# Minibinder variants against the RYK WIF domain

The target is the WIF domain of human tyrosine-protein kinase RYK.

Target sequence: LYLSEDEVRRLIGLDAELYYVRNDLISHYALSFSLLVPSETNFLHFTWHAKSKVEYKLGFQVDNVLAMDMPQVNISVQGEVPRTLSVFRVELSCTGKVDSEVMILMQLNLTVNSSKNFTVLNFKRRKMC

Starting binder sequence: GPPIAFSELEAEEIFMENFDEIQARLRALGLYKGSGRSFLPEYLFIRWMSFYDRAVEEGLLIETPEQMLDEYIRYLVELEQ

Folding the sequences together gives this model.
Amino acid sequence: LYLSEDEVRRLIGLDAELYYVRNDLISHYALSFSLLVPSETNFLHFTWHAKSKVEYKLGFQVDNVLAMDMPQVNISVQGEVPRTLSVFRVELSCTGKVDSEVMILMQLNLTVNSSKNFTVLNFKRRKMC
Amino acid sequence: GPPIAFSELEAEEIFMENFDEIQARLRALGLYKGSGRSFLPEYLFIRWMSFYDRAVEEGLLIETPEQMLDEYIRYLVELEQ
Repeated sequence: LYLSEDEVRRLIGLDAELYYVRNDLISHYALSFSLLVPSETNFLHFTWHAKSKVEYKLGFQVDNVLAMDMPQVNISVQGEVPRTLSVFRVELSCTGKVDSEVMILMQLNLTVNSSKNFTVLNFKRRKMC
Repeated sequence: GPPIAFSELEAEEIFMENFDEIQARLRALGLYKGSGRSFLPEYLFIRWMSFYDRAVEEGLLIETPEQMLDEYIRYLVELEQ
């Protein structure tokens, strides 16, 4: 699971990828970042796939519902991680009622082969509304 | 050429352990600028891992953390030119 070069360029201005999971290893340091999302950027893009059967659940939290609507995704909030390299999109919609930096938490719960063990990945963003 | 001696996670640990040193070197060289771009951990880390990936692809010989820092700083200097 990673941010493509295009996504990193949109958010940070660098021509590079940012990996959160590569070769079945989790970068907890990368997950610790709270990346800034500029006011003009209303979509986030995540690139993912799984080589085996992996089930997912997506959840969102925002710290100021007066400033921003709950994020929406273009995929089901529950399902199976694609077996081929795919991108999902998260829409961030400011309400226009309050100008504020909004803290967004995206929680991705992963279950491998119906195991009782869950992997939880937390992605933090600071959306400028 | 011979591969870099560090895995991805080891390279991340080297960055984390040496972040203050990296910032100090950049400040001493006049590359640490507060306008227009952030030299915060996420910015420098993304470039660090991009450098790591380039070093693996090109087969650069990097055997110690100190060599990794030296080559990374050289890489950043070249980007500013």

All structures and binding changes here are computed rather than measured, and reflect how each variant's predicted interface is rated.

## Trial 1: R37S

The starting design is the first baseline. R37S shortens binder Arg37, a loop residue with no steady target contact. With this edit, the modelled complex seems about as tightly bound. Ser37 also stays clear of the target, so there is probably little to lose here. The baseline is unchanged.

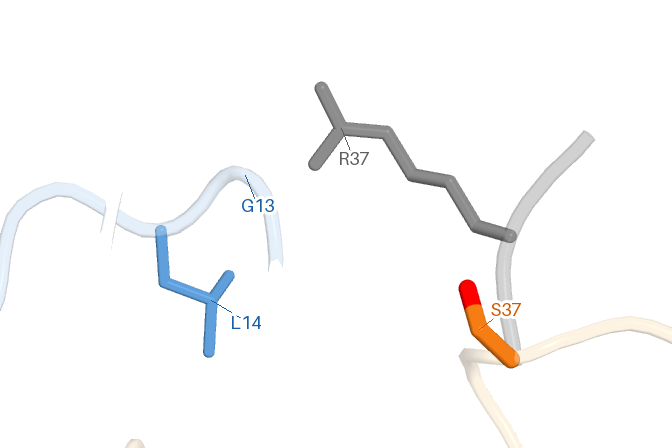
R37S beside target Gly13 and Leu14, with the old side chain in gray, the new one in orange and target residues in blue. Each close-up shows one of several predicted models, with close polar atoms joined by dashes; the text goes by what most predictions agree on, which may be fewer bonds.

## Trial 2: F15L/M16Y/I46L

Binder Phe15 and Met16, in helix 1, rest against target Tyr29, while Ile46, in helix 2, touches target Val8, Leu14 and Leu18. The predicted effect of F15L/M16Y/I46L on binding is neutral, and the baseline stays.

Leu15 and Tyr16 still meet target Tyr29, and Leu46 trades target Val8 for Ile12. Binder Arg37 gains hydrogen bonds to the target backbone, while binder Asp53 loses its salt bridge to target Arg22. The replacements probably preserve enough nonpolar surface to cover the same patches.

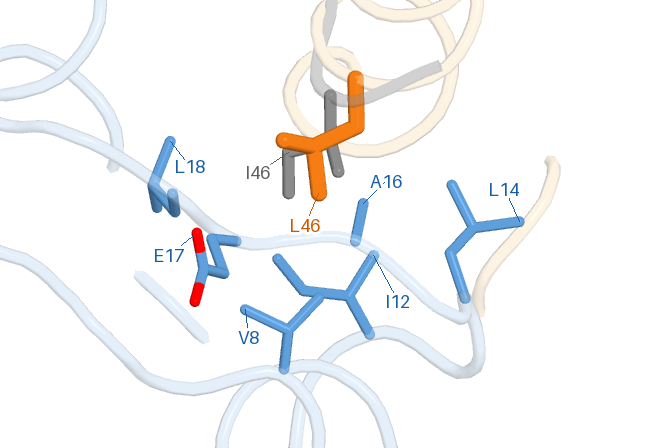
I46L among target Val8, Ile12, Leu14 and Leu18.

## Trial 3: M16P

M16P puts proline into binder helix 1, where Met16 touches target Tyr29. The predicted result for binding is a loss relative to the baseline, and the edit is dropped.

Pro16 still touches Tyr29, but further along the helix, binder Glu8 loses target Arg22 and binder Leu9 loses target Leu25. Proline cannot donate a backbone hydrogen bond, so it may distort the helix and displace these residues.

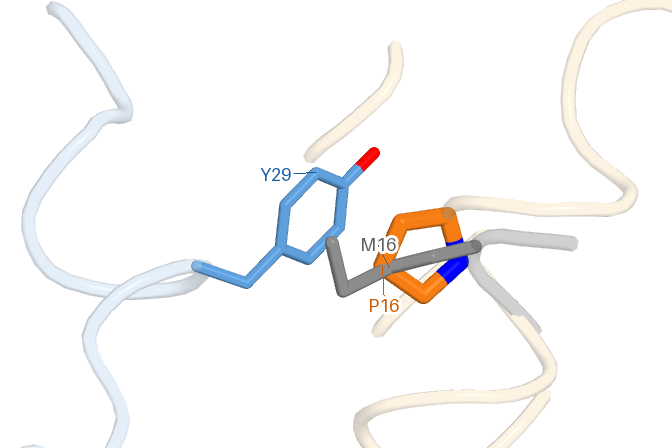
M16P beside target Tyr29.

## Trial 4: L9Q/M16R/R74E

In binder helix 1, Leu9 touches target Leu25 and Met16 touches target Tyr29; Arg74, in helix 3, has no steady contact. If L9Q/M16R/R74E is introduced, the predicted verdict for binding is no real change, so the baseline stays.

Gln9 only grazes Leu25, suggesting that this nonpolar contact matters little. Arg16 still lies against Tyr29, and its long side chain can plausibly cover the ring much as methionine does.

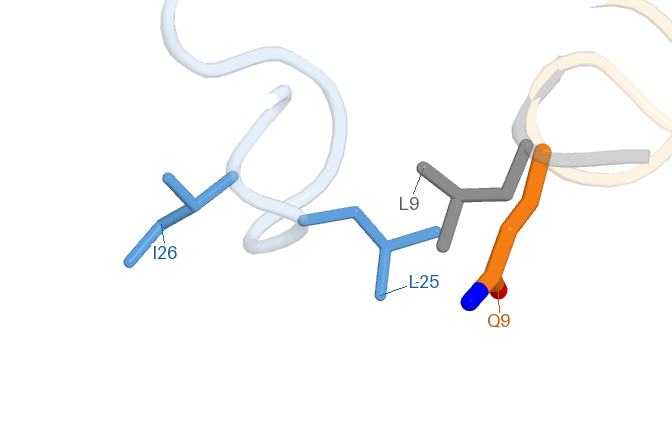
L9Q beside target Leu25 and Ile26.

## Trial 5: L9Q/D20E/A55L

Binder Leu9, which touches target Leu25, now changes alongside Asp20 in helix 1 and Ala55 in helix 2, neither of which has a steady contact. If L9Q/D20E/A55L is made, binding is expected to be comparable, and the edits are not kept.

Gln9 again scarcely reaches Leu25, and Glu20 and Leu55 stay off the target. Binder Arg37 and Tyr43 gain hydrogen bonds to the backbone of target Ile12, which may offset any small loss.

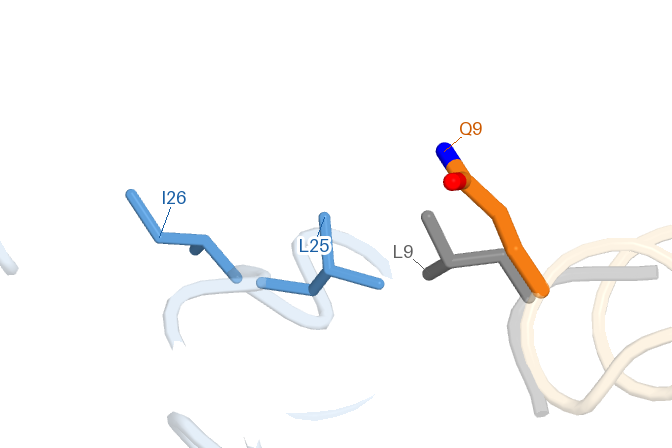
L9Q with target Leu25 and Ile26.

## Trial 6: S38A

S38A removes the hydroxyl from binder Ser38, a loop residue with no steady target contact. Evaluated for its predicted effect on binding, the edit is favorable, and the variant becomes the baseline.

Ala38 makes no steady contact either, so the contacts do not explain the gain. A shift in the loop's preferred shape is one possibility.

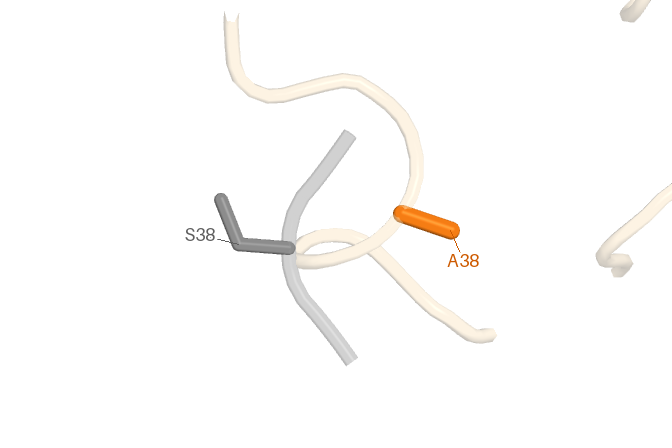
S38A, with no target residue close enough to be drawn.

## Trial 7: Y43H

Binder Tyr43, in helix 2, touches target Ile12 and Leu14 and hydrogen-bonds to the Ile12 backbone. With Y43H, the modelled complex seems just as tightly bound, and the baseline keeps tyrosine.

His43 makes the same contacts. Both side chains offer a flat ring and a hydrogen-bond donor, which probably lets one stand in for the other.

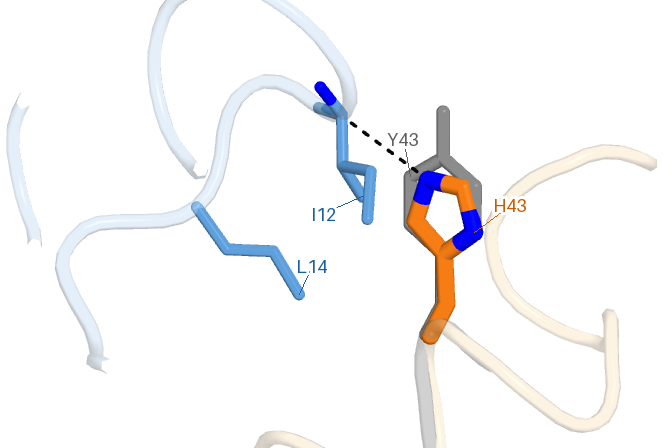
Y43H beside target Ile12 and Leu14.

## Trial 8: D53Q

D53Q removes the charge from binder Asp53, which forms a salt bridge from helix 2 to target Arg22. The computed effect on binding is neutral, and the edit is not carried forward.

Gln53 only brushes Arg22, and binder Glu12 loses its contacts with target Tyr29. The salt bridge appears dispensable, perhaps because binder Glu8 also pairs with that arginine.

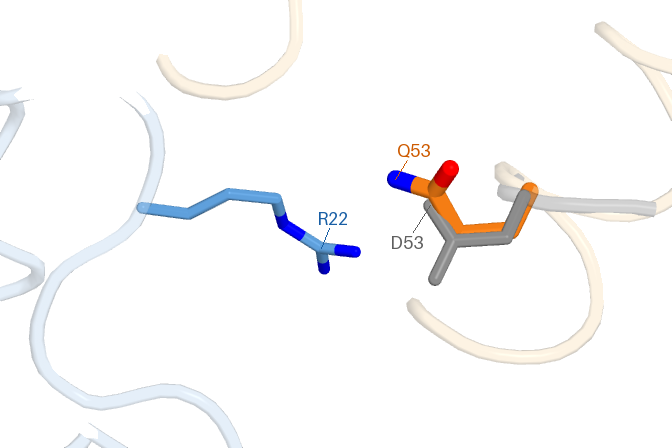
D53Q beside target Arg22.

## Trial 9: M49Q

M49Q replaces binder Met49, a helix 2 residue that hardly reaches target Arg22. For binding, the predicted result is a gain over the baseline, and M49Q is carried forward with S38A.

Gln49 lies against target Tyr19 and hydrogen-bonds to its backbone. The amide likely satisfies a polar backbone group on this target strand, something methionine does poorly.

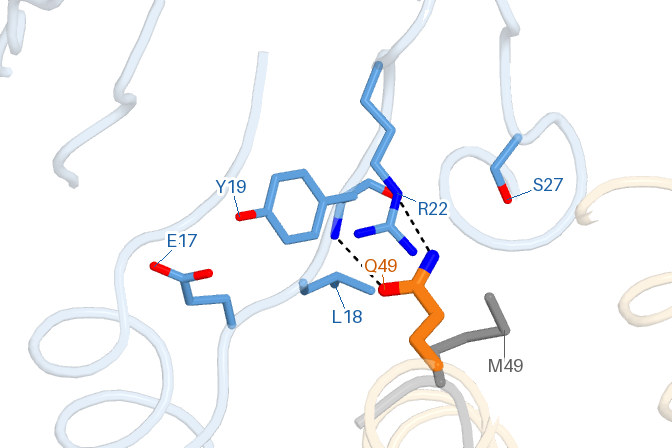
M49Q among target Glu17, Leu18, Tyr19, Arg22 and Ser27.

## Trial 10: S35N/F39E/Y43F

Binder loop residues Ser35 and Phe39 have no steady contacts, while Tyr43 touches target Ile12 and Leu14. If S35N/F39E/Y43F is introduced, the predicted verdict is probable impairment of binding, and the baseline stays.

Asn35 hydrogen-bonds to the backbone of target Ile12, and Glu39 forms a salt bridge with target Arg126. However, Phe43 retains only Leu14, binder Phe45 loses target Leu18, and binder Arg47 loses target Leu14. Lost packing may outweigh the new polar contacts, though no single edit can be blamed.

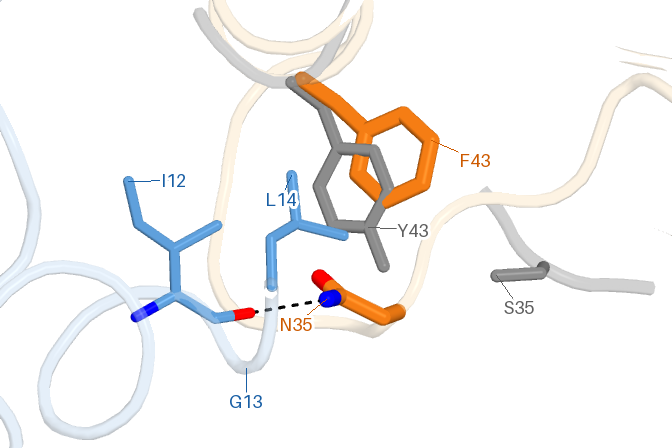
Y43F and S35N near target Ile12, Gly13 and Leu14.

## Trial 11: F45Y

Binder Phe45, in helix 2, sits among target Leu18, Tyr29, Ala30 and Phe33. If F45Y is made, binding is predicted to be comparable, and the baseline keeps phenylalanine.

Tyr45 holds on to Tyr29 and Phe33 but loses Leu18 and Ala30. The contacts between aromatic rings probably suffice, and the added hydroxyl brings no evident benefit.

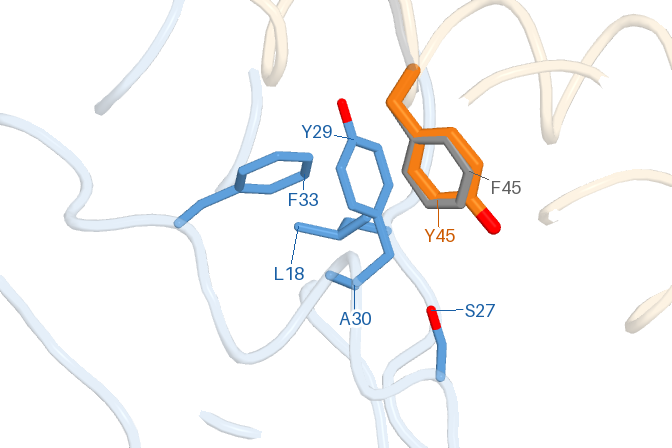
F45Y among target Leu18, Ser27, Tyr29, Ala30 and Phe33.

## Trial 12: M16I/Q23V/F39E

Binder Met16 touches target Tyr29, whereas Gln23 in helix 1 and Phe39 in the loop have no steady contacts. When M16I/Q23V/F39E is evaluated for binding, the computed call is slightly favorable, and all three edits join the baseline.

Ile16 stays on Tyr29, Val23 remains off the target, and Glu39 pairs with target Arg126. Binder Ser35 and Arg37 gain hydrogen bonds to the backbone of target Ile12 and Arg10, respectively, while helix 2 gives up some packing. A better-seated loop may account for the small gain, but the edits' effects cannot be separated.

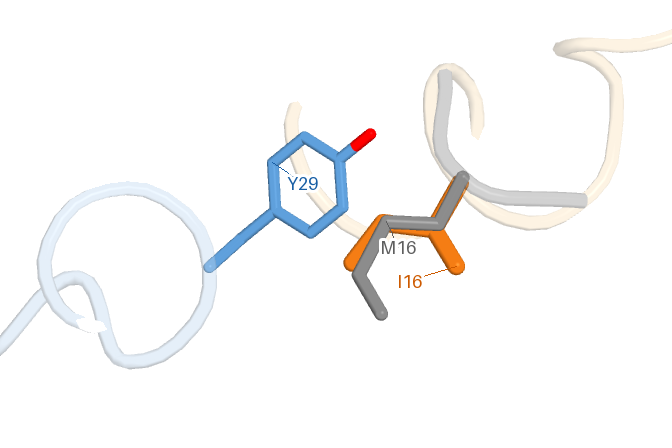
M16I beside target Tyr29.

## Trial 13: E8W/I16Y/P41V

Binder Glu8 forms a salt bridge with target Arg22, and binder Ile16 touches target Tyr29. Pro41, near the start of binder helix 2, just grazes target Tyr29 and Phe33. With E8W/I16Y/P41V, the modelled complex seems far more loosely bound, and the edits are dropped.

Trp8 lies across target Arg22, Leu25 and Ser27 without a salt bridge, Tyr16 meets target Tyr29, and Val41 meets target Phe33. Binder Glu12 loses its hold on target Tyr29 while binder Glu13 gains one, suggesting that helix 1 shifts. Since Tyr16 is tolerated in trial 2, the bulky tryptophan or the lost proline is the likelier cause, though neither is tested alone.

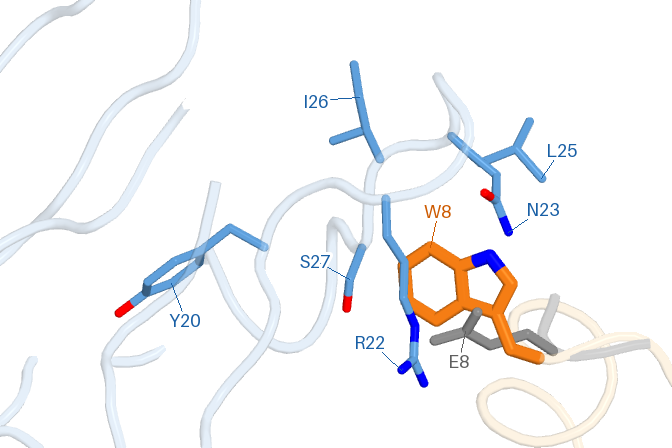
E8W among target Arg22, Asn23, Leu25 and Ser27.

## Trial 14: E39L

E39L replaces the binder loop glutamate that pairs with target Arg126. Its predicted effect on binding is neutral, and the baseline keeps Glu39.

Leu39 has no steady contact, and binder Ser35 and Arg37 lose their hydrogen bonds to the target backbone. In exchange, binder Tyr43 bonds to the backbone of target Ile12 and binder Ile46 regains target Val8. The salt bridge seems optional, perhaps because these contacts compensate.

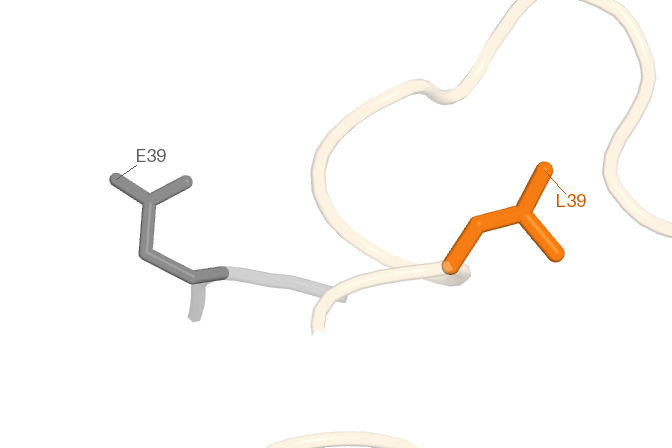
E39L, with the old binder laid onto the new pose and no target residue close enough to be drawn.

## Trial 15: E42I/F45R/I46F

All three edits fall in binder helix 2. Glu42 touches target Phe33 and Leu35; Phe45 touches target Tyr29, Ala30 and Phe33; and Ile46 touches target Leu14 and Leu18. The predicted result for binding is a large loss relative to the baseline, and the variant is dropped.

The binder can no longer be placed reliably on the target, so its contacts are unknown. Arginine would bring a charge into a nonpolar patch, and phenylalanine at position 46 may crowd it, but each edit's share is unresolved.

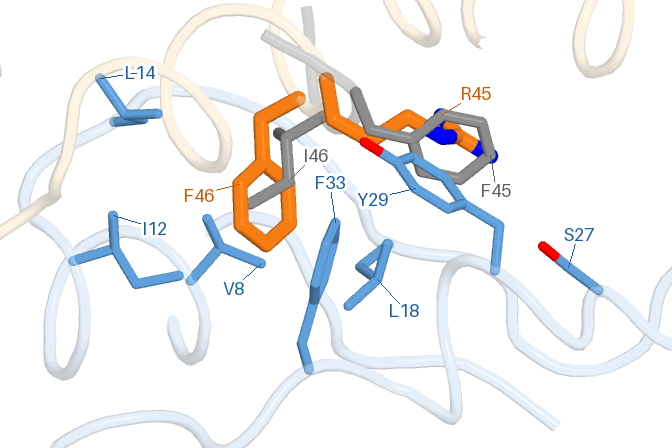
I46F and F45R with target Val8, Leu14, Leu18, Tyr29 and Phe33.

## Trial 16: R37D/E39Y/Y43Q

Binder Arg37 now hydrogen-bonds to the backbone of target Arg10 and touches target Ile12 and Pro38. Binder Glu39 pairs with target Arg126, and binder Tyr43 touches target Leu14. If R37D/E39Y/Y43Q is introduced, the predicted verdict for binding is impairment, and the baseline stays.

Gln43 touches target Ile12 and Leu14, but Asp37 and Tyr39 make no steady contact, and binder Ser35 and Ala38 lose interactions with target Ile12. Because trial 14 tolerates loss of the salt bridge, the wider release of the loop is a likelier explanation, although losing the ring at position 43 may contribute.

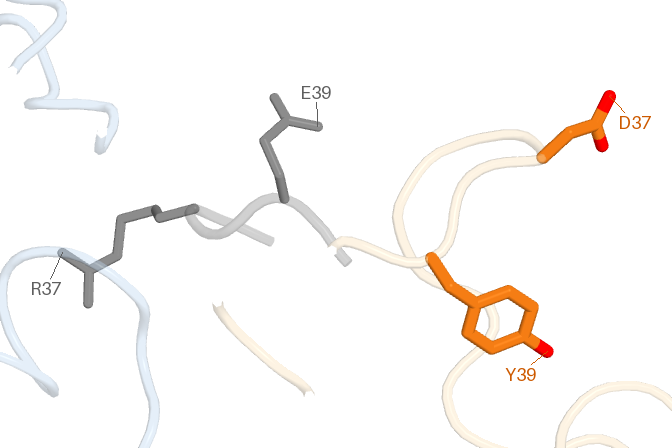
R37D and E39Y, with the old binder laid onto the new pose and no target residue close enough to be drawn.

## Best design and target preferences

The best design is the trial 12 variant, which carries M16I/Q23V/S38A/F39E/M49Q and is predicted to bind far better than the start.

Final binder sequence: GPPIAFSELEAEEIFIENFDEIVARLRALGLYKGSGRAELPEYLFIRWQSFYDRAVEEGLLIETPEQMLDEYIRYLVELEQ

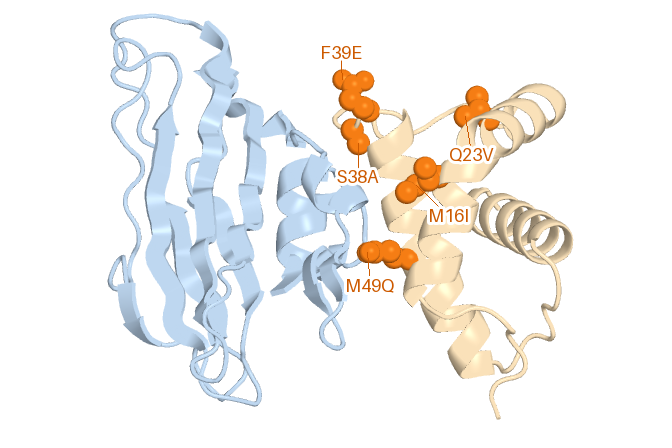
The whole final complex, with the target in pale blue, the binder in pale orange and side chains that differ from the start as orange spheres.

The predictions favor a binder whose helix 2 covers the target's nonpolar surface at Leu14, Leu18, Tyr29, Phe33 and Leu35. That means keeping binder Glu42, an aromatic ring at position 45 and a branched aliphatic side chain at 46, with tyrosine or histidine at 43. Glutamine at binder position 49, bonding to the backbone of target Tyr19, and alanine at binder position 38 each improve predicted binding as single edits.

In binder helix 1, Glu8 pairs with target Arg22, Glu12 hydrogen-bonds to target Ser27 and Tyr29, and positions 15 and 16 accept varied side chains that cover target Tyr29. In the loop, binder Ser35 and Arg37 hold the target backbone at Ile12 and Arg10. Binder Leu9 and the salt bridges from Glu39 and Asp53 each appear dispensable.

The predictions argue against proline at binder position 16. On the evidence of combined edits only, they also disfavor charge and extra bulk at binder positions 45 and 46, tryptophan at 8 together with loss of Pro41, and changes around Arg37 that release the loop from the target.